# Nanobody design against the putative N-acetyltransferase YdgE

The target was the putative N-acetyltransferase YdgE from Tengunoibacter tsumagoiensis.

Target sequence: MYLTPFTEPEFEHYLSYAVKEYGEEIAKSGHRSAEAAQTQARQQYQELFPQRLESPDQYIFSIEDDSIGQKVGLIWFGVMRQGEKKRAFVYDVRIQPEFRRRGYGEQAFILLEEKVRALGLHEIGLHVFGHNQGARALYQKLGYAETNIQMSKQIS

Starting nanobody, numbered sequentially along the chain: QVKLEESGGGLVQAGGSLRLSCAASGRTDRLFSMGWFRQTPGKERELVAAIGLRYGTTHYADSVKGRFTISRDNAKSTVYLQMNSLKPEDTAVYYCAAFALPPYNDYWGPGTQVTVSS

Modelled complex:
Amino acid sequence: MYLTPFTEPEFEHYLSYAVKEYGEEIAKSGHRSAEAAQTQARQQYQELFPQRLESPDQYIFSIEDDSIGQKVGLIWFGVMRQGEKKRAFVYDVRIQPEFRRRGYGEQAFILLEEKVRALGLHEIGLHVFGHNQGARALYQKLGYAETNIQMSKQIS
Amino acid sequence: QVKLEESGGGLVQAGGSLRLSCAASGRTDRLFSMGWFRQTPGKERELVAAIGLRYGTTHYADSVKGRFTISRDNAKSTVYLQMNSLKPEDTAVYYCAAFALPPYNDYWGPGTQVTVSS
């Protein structure tokens, strides 16, 4: 199993649904129409990838299982500056539904660590929803520590 | 988690200039884009200008192209909107906004009034 860099067709396919999903999240705020939200989402992805797959400090890969000859998901991280330090941050991880619970997510993150280390970096950040118990358990197993926790309580 | 504070709004004559500032504080490390939106009563917020924080890529509404300039100072986590050749139709509440990638979040300032008199 290994991480393969996206091809241009794969990137186009990813953008087609990632932009749509982000535009739907923008529209939920209620400040803009669905059409305006989709326009904003397209513009913001152009800001993220001004040189598409050649954009500096952006790394997007297919997760590939060569034993079955299939790409089972994707992982995207960027390199971020924080003061004098650089670190990696994982922006998106997706395993196709039919391939979930087969260890692909864990193996993808192990391979990601190799990529990050090869860049001379020693920290990987990510964000996970509190209700996502499976992902939280995986990240704890991989040695991630919680740094920020946002909590809320509904009161009557 | 991210707080935005606008400054620089006010009253100005047509043809005049204003400079808006927006300082971001808190957890700014996940922000990838900031910009300015404006709103008049009864209408949705419309984009005025945006700037990518990593690469400096800019975008402008057609109605302000050539008159407005967005810029950034990443060391201060601040973006600026230089507004030149102001027209009465630029009168609006101007909101600073910031955007983070997954989880997708937007953050908004309280807004600052810009009024352009003829």
């Amino acid at each position: 199993m290994y991480l393969t860099p996206f091809t241009e067709p794969e990137f186009e396919h990813y953008l087609s649904y990632a932009v749509k999903e982000y535009g739907e999240e923008i529209a939920k705020s209620g400040h803009r129409s669905a059409e305006a939200a989709q326009t904003q989402a397209r513009q913001q992805y152009q800001e993220l990838f001004p040189q598409r797959l050649e954009s500096p400090d952006q790394y997007i890969f297919s997760i590939e299982d060569d034993s079955i000859g299939q790409k089972v998901g994707l992982i995207w991280f960027g390199v971020m500056r924080q003061g004098e330090k650089k670190r990696a941050f994982v922006y998106d991880v997706r395993i196709q539904p039919e391939f979930r619970r087969r260890g692909y997510g864990e193996q993808a993150f192990i391979l990601l660590e190799e990529k990050v280390r090869a860049l001379g970096l020693h920290e990987i950040g990510l964000h996970v929803f509190g209700h996502n118990q499976g992902a939280r358990a995986l990240y704890q197993k991989l040695g991630y520590a919680e740094t920020n926790i946002q909590m809320s309580k509904q009161i009557s | 988690q991210v707080k935005l504070e606008e400054s620089g709004g006010g009253l100005v004559q047509a043809g005049g200039s204003l400079r808006l500032s927006c300082a971001a504080s808190g957890r700014t490390d996940r922000l990838f884009s900031m910009g300015w939106f404006r709103q008049t009563p009864g209408k949705e917020r419309e984009l005025v200008a945006a700037i990518g924080l990593r690469y400096g890529t800019t975008h402008y509404a057609d109605s302000v192209k050539g008159r407005f300039t967005i810029s950034r100072d990443n060391a201060k986590s601040t973006v600026y909107l230089q507004m030149n050749s102001l027209k009465p139709e630029d009168t609006a509440v101007y909101y600073c906004a910031a955007f983070a990638l997954p989880p997708y979040n937007d953050y908004w300032g309280p807004g600052t009034q810009v009024t352009v008199s003829s």

All structures and effects on binding below are a model's predictions, presumably reasonable guesses, and none was measured.

## 1. Y55H

In the nanobody's CDR2, Y55 lay against the target's loop prolines P50 and P56 and hydrogen-bonded to the P56 backbone. Histidine here was a predicted gain, and the mutant became the incumbent.

H55 kept both proline contacts and gave up the bond to P56, instead packing on the target's helical E47 and bonding to it through the backbone. The smaller ring probably let CDR2 settle closer to that helix, although contacts also shifted elsewhere.

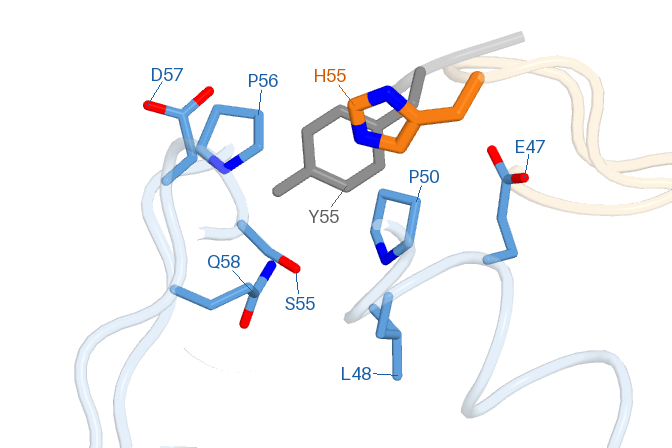
Y55H near target E47, P50 and P56, with the old side chain gray, the new one orange and target residues blue. Each close-up shows one of several predicted models, with close polar atoms joined by dashes; the text goes by what most predictions agree on, which may be fewer bonds.

## 2. S33N+R54K

In the incumbent, CDR1's S33 hydrogen-bonded to target Q43, while CDR2's R54 made a salt bridge with target D57 and a backbone bond to E47. The pair ranked better, and both edits were carried forward.

K54 preserved the arginine's contacts. N33 kept the Q43 bond and also reached target Q44, and the binder's G56 and T57 gained backbone bonds to E47 and Q43, respectively. A closer fit along this polar helix may explain the result, but neither edit was tested alone.

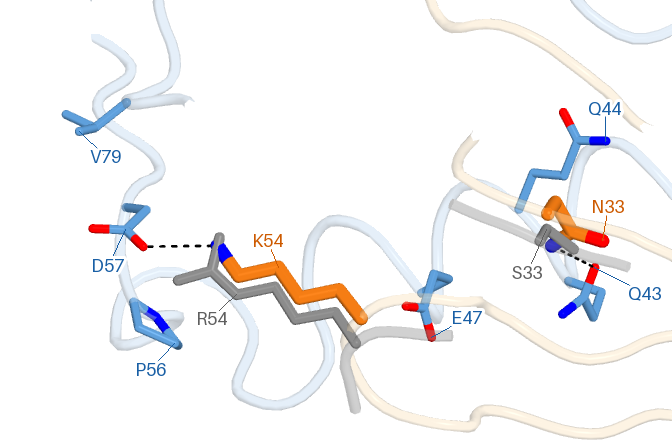
S33N+R54K with target Q43, Q44, E47 and D57.

## 3. P103S

P103, in CDR3, rested against H127 in a target loop. Serine was predicted to be harmless but no improvement, so the incumbent stayed.

S103 still touched H127, while the binder's framework E44 lost its bond to the backbone of target S33. This contact with H127 apparently did not require proline's rigid ring.

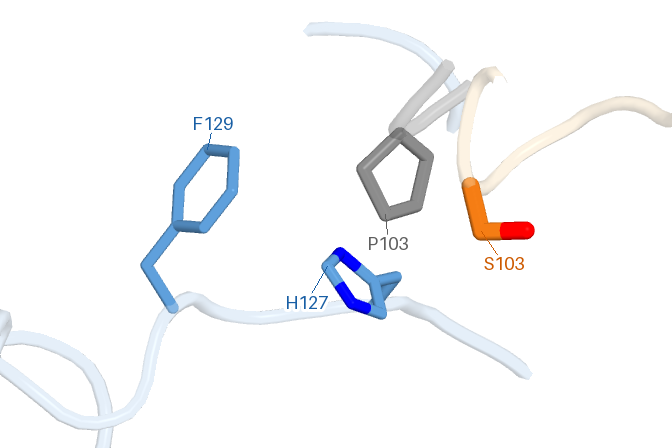
P103S beside target H127 and F129.

## 4. A50T

A50, in CDR2, only grazed target Q43. With threonine, predicted binding was much weaker, and the edit was dropped.

T50 made its own hydrogen bond to Q43, but the binder's N33 and T57 lost theirs, and G56 lost its backbone bond to target E47. The branched side chain probably intruded on an existing network, costing more than its new bond supplied.

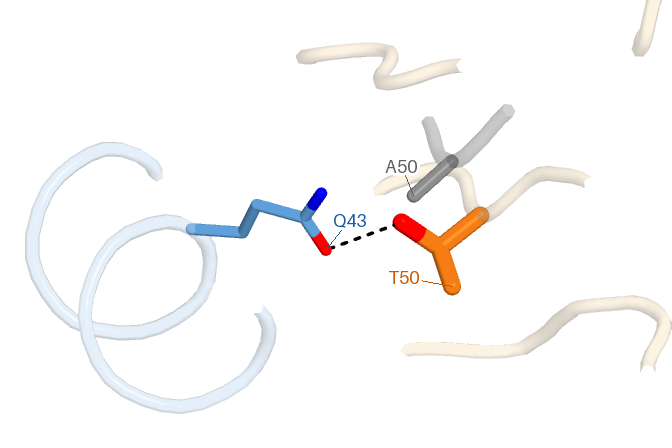
A50T next to target Q43.

## 5. N105H

CDR3's N105 had no lasting contact with the target. The histidine mutant ranked better and took over as the incumbent.

H105 made no steady contact either, but the binder's L101 now packed on target Y22. An indirect effect on the shape of CDR3 is plausible, though the contacts do not establish one.

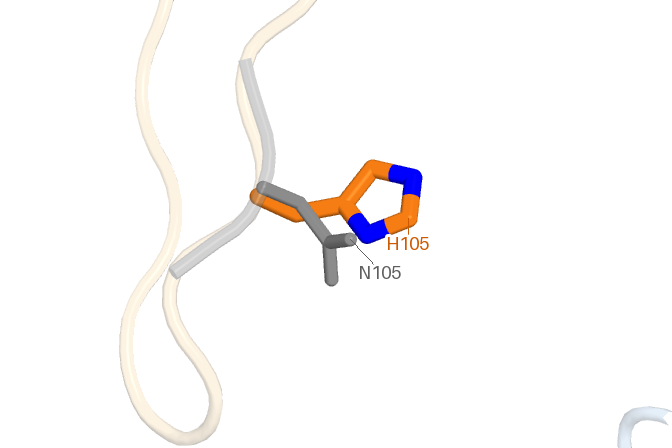
N105H, with no target residue close enough to be drawn.

## 6. Y104F

Y104, in CDR3, packed on the target's helical Y22, E25 and I26 and hydrogen-bonded to its R32 and Q40. Removing the hydroxyl was a predicted loss and was not kept.

F104 still met Y22 and I26, but the E25 contact and the hydrogen bonds were gone. Tyrosine likely suited this spot because it offered a ring to the nonpolar surface and a hydroxyl to the polar groups beside it.

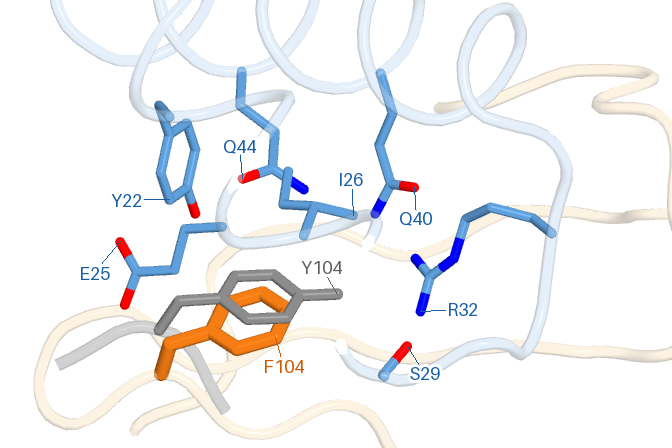
Y104F among target Y22, E25, I26, R32 and Q40.

## 7. L53T

CDR2's L53 made only glancing contact with target E47. Threonine was expected to hurt badly, leaving the incumbent in place.

T53 was just as marginal a contact, yet the binder's G56 lost its backbone bond to E47 and L101 came off target Y91. Leucine may have supported the binding loops from within the nanobody, a job poorly suited to a shorter, polar side chain.

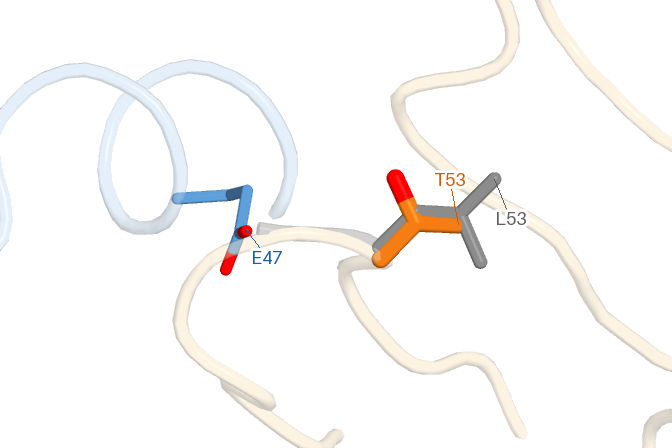
L53T near target E47.

## 8. P102D

P102, in CDR3, sat against Y91 on a target strand. The aspartate mutant ranked worse and was set aside.

D102 formed a salt bridge with target R87 and touched F89, but no longer packed on Y91. The new ion pair probably did not repay the cost of placing a charge against this aromatic surface.

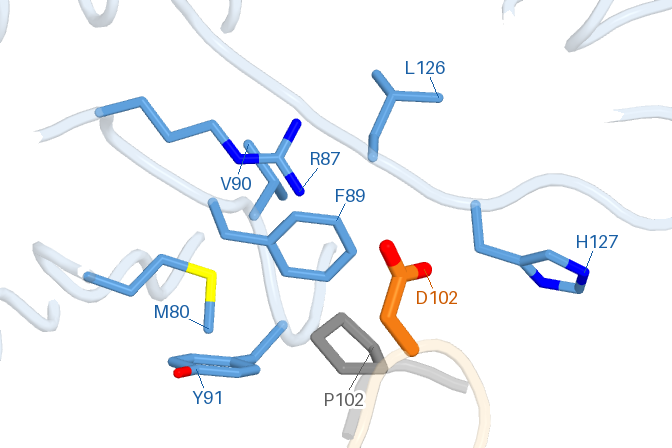
P102D with target R87, F89 and Y91.

## 9. Y104M

This edit returned to the CDR3 tyrosine that packed on target Y22, E25 and I26 and bonded to R32 and Q40. Predicted binding was weaker with methionine, so Y104 remained.

M104 retained the packing partners but made none of the hydrogen bonds. Phenylalanine had lost those bonds too, which suggested that nonpolar bulk alone could not replace the tyrosine.

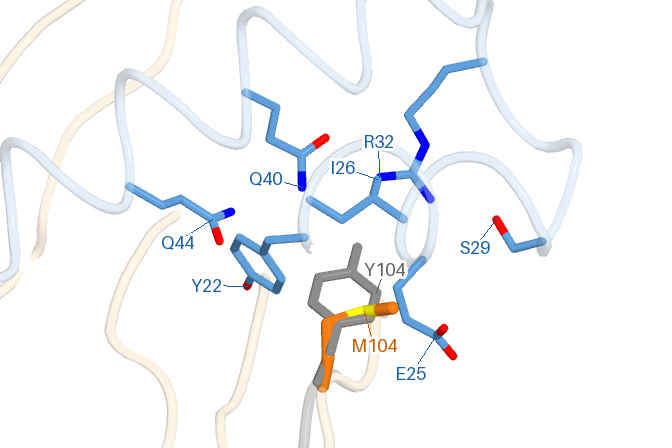
Y104M among target Y22, E25, I26, R32 and Q40.

## 10. K54Y+H55Y

In CDR2, K54 paired with target D57, H55 packed on target E47, P50 and P56, and both made backbone bonds to E47. Two tyrosines here produced a large predicted loss, and neither was kept.

Y55 regained its original bond to the P56 backbone and added contact with target L48, but Y54 could not replace the salt bridge. The binder's N33 and G56 also lost their bonds to the target helix. Lost charge pairing and extra bulk may both have contributed.

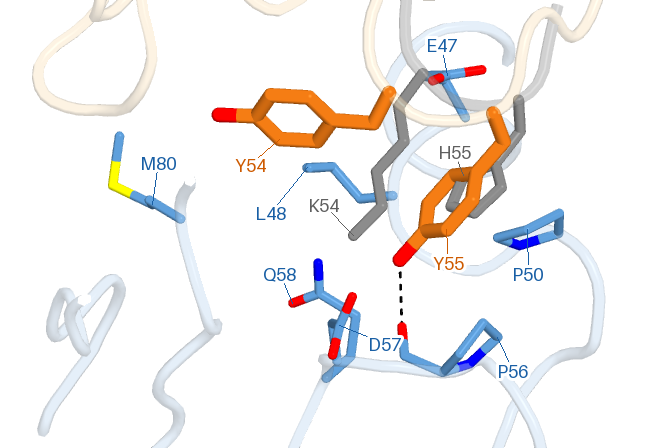
K54Y+H55Y near target E47, L48, P50, P56 and D57.

## 11. D29Q

In the incumbent, CDR1's D29 merely brushed Q82 on a target strand. Glutamine was predicted to be harmful, and the aspartate stayed.

Q29 brushed the same residue, while the binder's L101 lost contact with target Y22. D29 had paired with target R87 in the starting design, so its charge may still have mattered, but the local contacts offered no clear explanation.

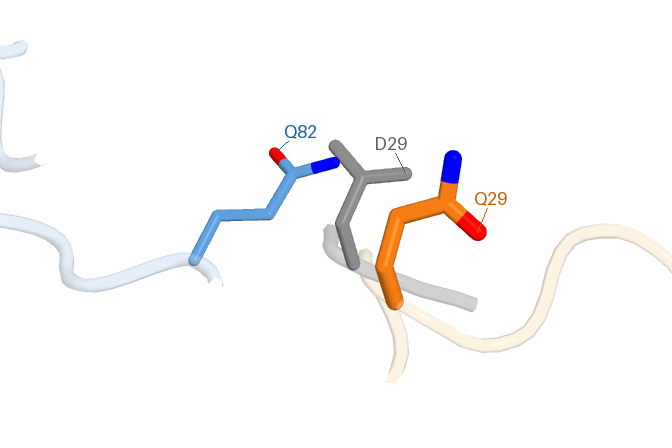
D29Q beside target Q82.

## 12. F99Y

CDR3's F99 packed against Q40 on a target helix. Adding a hydroxyl gave a mutant that ranked worse than the incumbent and was discarded.

Y99 kept that packing and added hydrogen bonds to target R32 and Q40, so the contacts alone did not explain the result. The binder's Y104 already bonded to both, and another hydroxyl may have gained too little to pay for shedding its water.

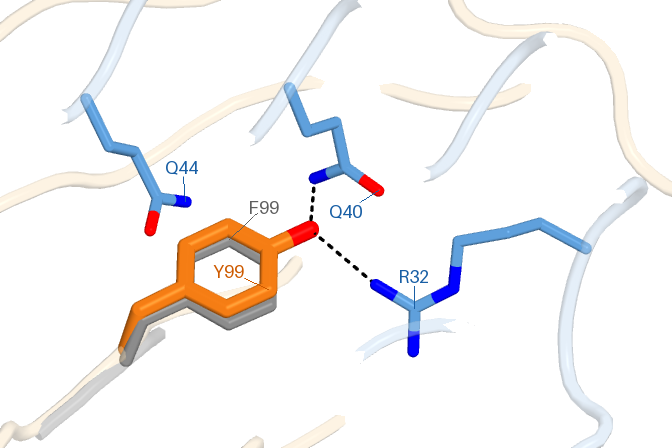
F99Y with target R32, Q40 and Q44.

## 13. N33S+P102G

CDR1's N33 bonded to target Q43 and packed on Q44, while CDR3's P102 lay on target Y91. Together these edits made predicted binding far weaker, and the incumbent stood.

S33 hardly reached either glutamine, and G102 exchanged the Y91 contact for a backbone bond to target Y22. The binder's P103 left target H127, and Y104 came off Y22 and I26. Glycine's flexibility may have let CDR3 rearrange, but its effect could not be separated from the serine's.

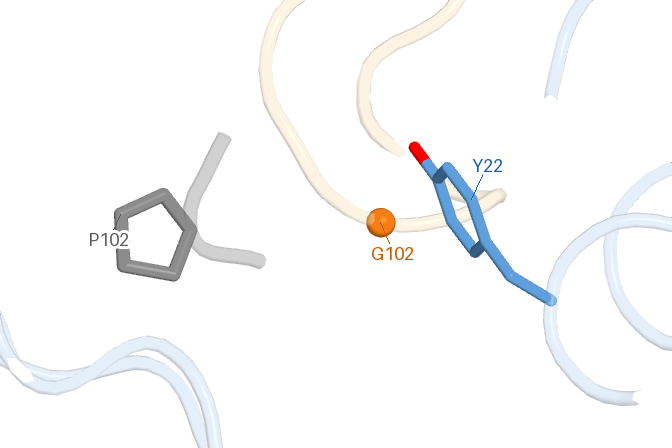
P102G near target Y22, with the old binder laid onto the new pose.

## 14. F32M

F32, in CDR1, packed on the target's helical Q44 and L48. Methionine ranked far worse and was not adopted.

M32 held on to L48 but lost Q44, and the binder's T57 came away from target Q46. A broad, rigid ring probably spanned this stretch of helix better than a narrow, flexible chain.

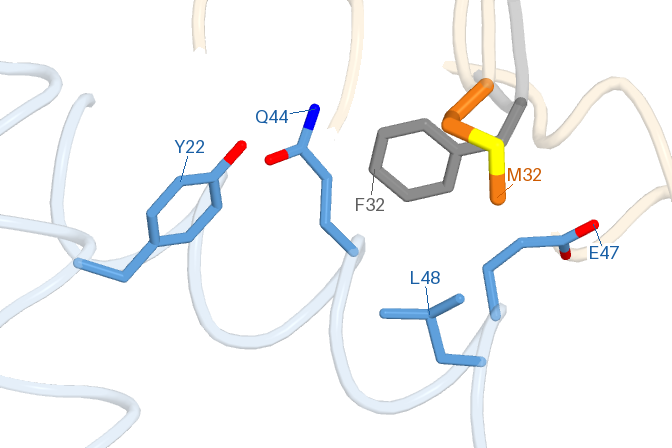
F32M with target Y22, Q44, E47 and L48.

## 15. R30L+G52Y

CDR1's R30 rested on target F89, and CDR2's G52 lay just within reach of target Q43 and E47. The pair was predicted to be very harmful and was dropped.

The mutant could not be placed on the target with confidence, so its contacts could not be read. A tyrosine in place of glycine might have crowded the helix, but R30L could also have been responsible.

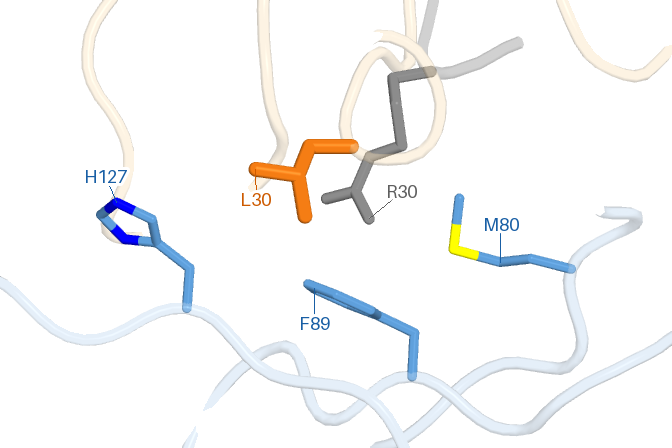
R30L near target M80, F89 and H127.

## 16. P102L

The incumbent's CDR3 still carried P102 against target Y91. Leucine left predicted binding essentially unchanged, so the proline was retained.

L102 packed on both Y91 and target F89, and the binder's L101 gained contact with target L48. Set beside the aspartate result, this suggested that a nonpolar side chain suited the position, although additional packing brought no evident advantage.

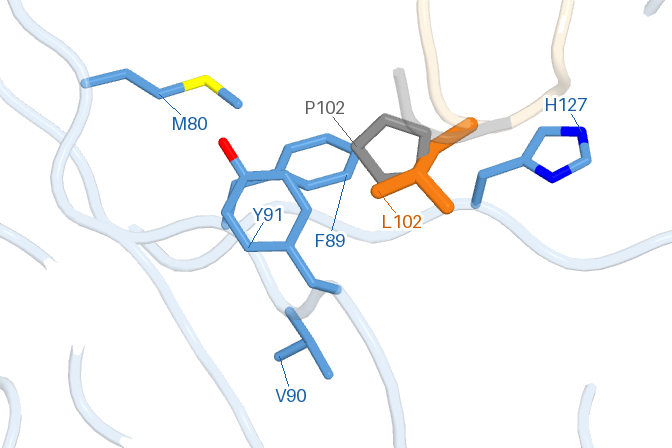
L102 replacing proline in the P102L edit, with target M80, F89 and Y91.

## 17. D29F+F32Y

Within CDR1, D29 lightly touched target Q82, and F32 packed on target Q44 and L48. This combination was a large predicted loss and was not carried forward.

No reliable binding arrangement emerged. Both positions had already fared poorly with other single edits, so either the loss of aspartate or the hydroxyl added to the ring could have contributed.

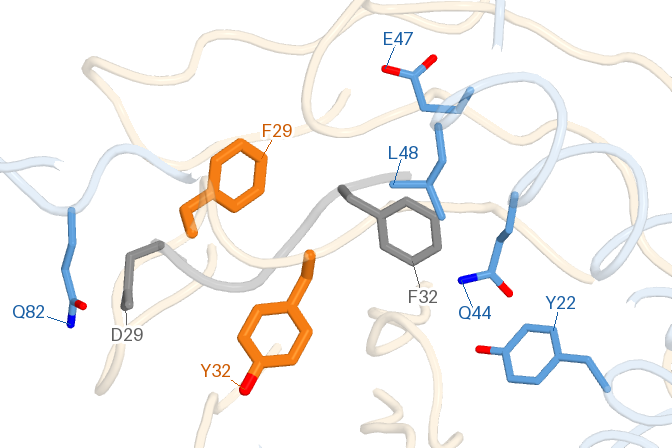
D29F+F32Y with target Q44, L48 and Q82.

## 18. L101D

L101, in CDR3, packed against the target's Y22 and Y91. Aspartate was expected to hurt severely, and the incumbent was kept.

D101 hydrogen-bonded to Y91 and touched target M80, but left Y22. The binder's K54 lost its salt bridge with target D57, and Y104 lost its contacts with target I26 and R32. A charge in this largely nonpolar patch probably unsettled both loops.

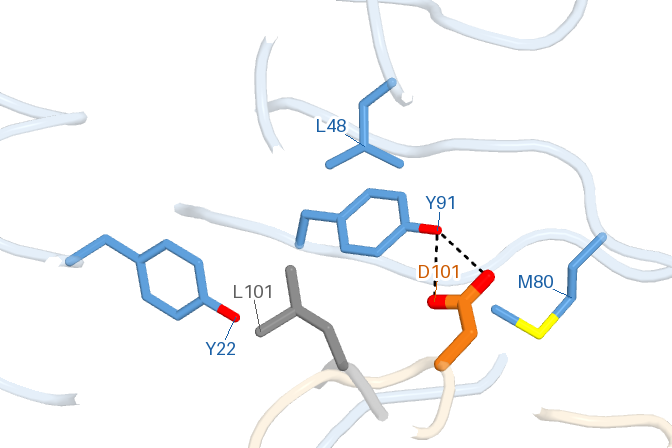
L101D among target Y22, L48, M80 and Y91.

## The resulting design

The best design was the mutant from trial 5, carrying S33N+R54K+Y55H+N105H. It ranked far better than the starting nanobody, and its interface was predicted with confidence.

Final sequence: QVKLEESGGGLVQAGGSLRLSCAASGRTDRLFNMGWFRQTPGKERELVAAIGLKHGTTHYADSVKGRFTISRDNAKSTVYLQMNSLKPEDTAVYYCAAFALPPYHDYWGPGTQVTVSS

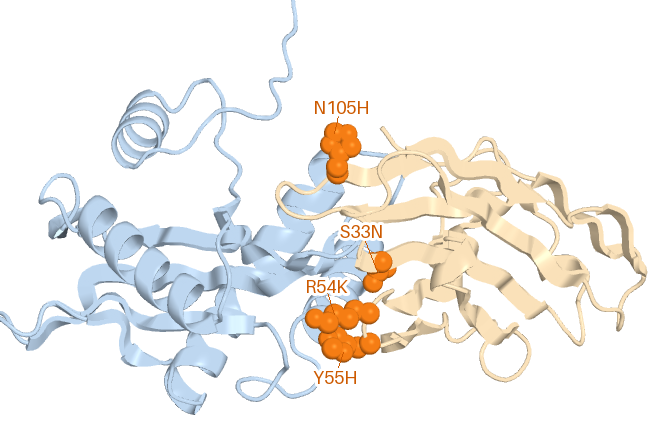
The whole final complex, with the target pale blue, the binder pale orange and side chains that differ from the start as orange spheres.

## What this target wants from a binder

Along the target helix bearing Q43, Q44, E47 and L48, the predictions favored a close fit from CDR1 and CDR2. That meant phenylalanine at binder position 32, a small side chain at 50, histidine over tyrosine at 55, and intact backbone bonds from residues 54 to 57. Asparagine at 33 and lysine at 54 were favored as a pair, with the positive charge facing target D57.

In CDR3, the predictions favored nonpolar side chains at 101 and 102 against target Y22 and Y91, phenylalanine at 99, and tyrosine at 104, whose hydroxyl reached target R32 and Q40. Position 102 tolerated leucine and 103 tolerated serine. The binder's D106 also paired with target R32, and framework F37, E44, R45 and W108 met the target's H31 to S33 loop, but none of these binder positions was varied.

The predictions argued against acidic residues at binder positions 101 and 102, and against judging an edit by its new bonds: A50T, F99Y, P102D and L101D each added polar contacts and ranked worse. They also favored keeping the binder's D29, L53 and H105, which mattered despite having little or no direct contact with the target.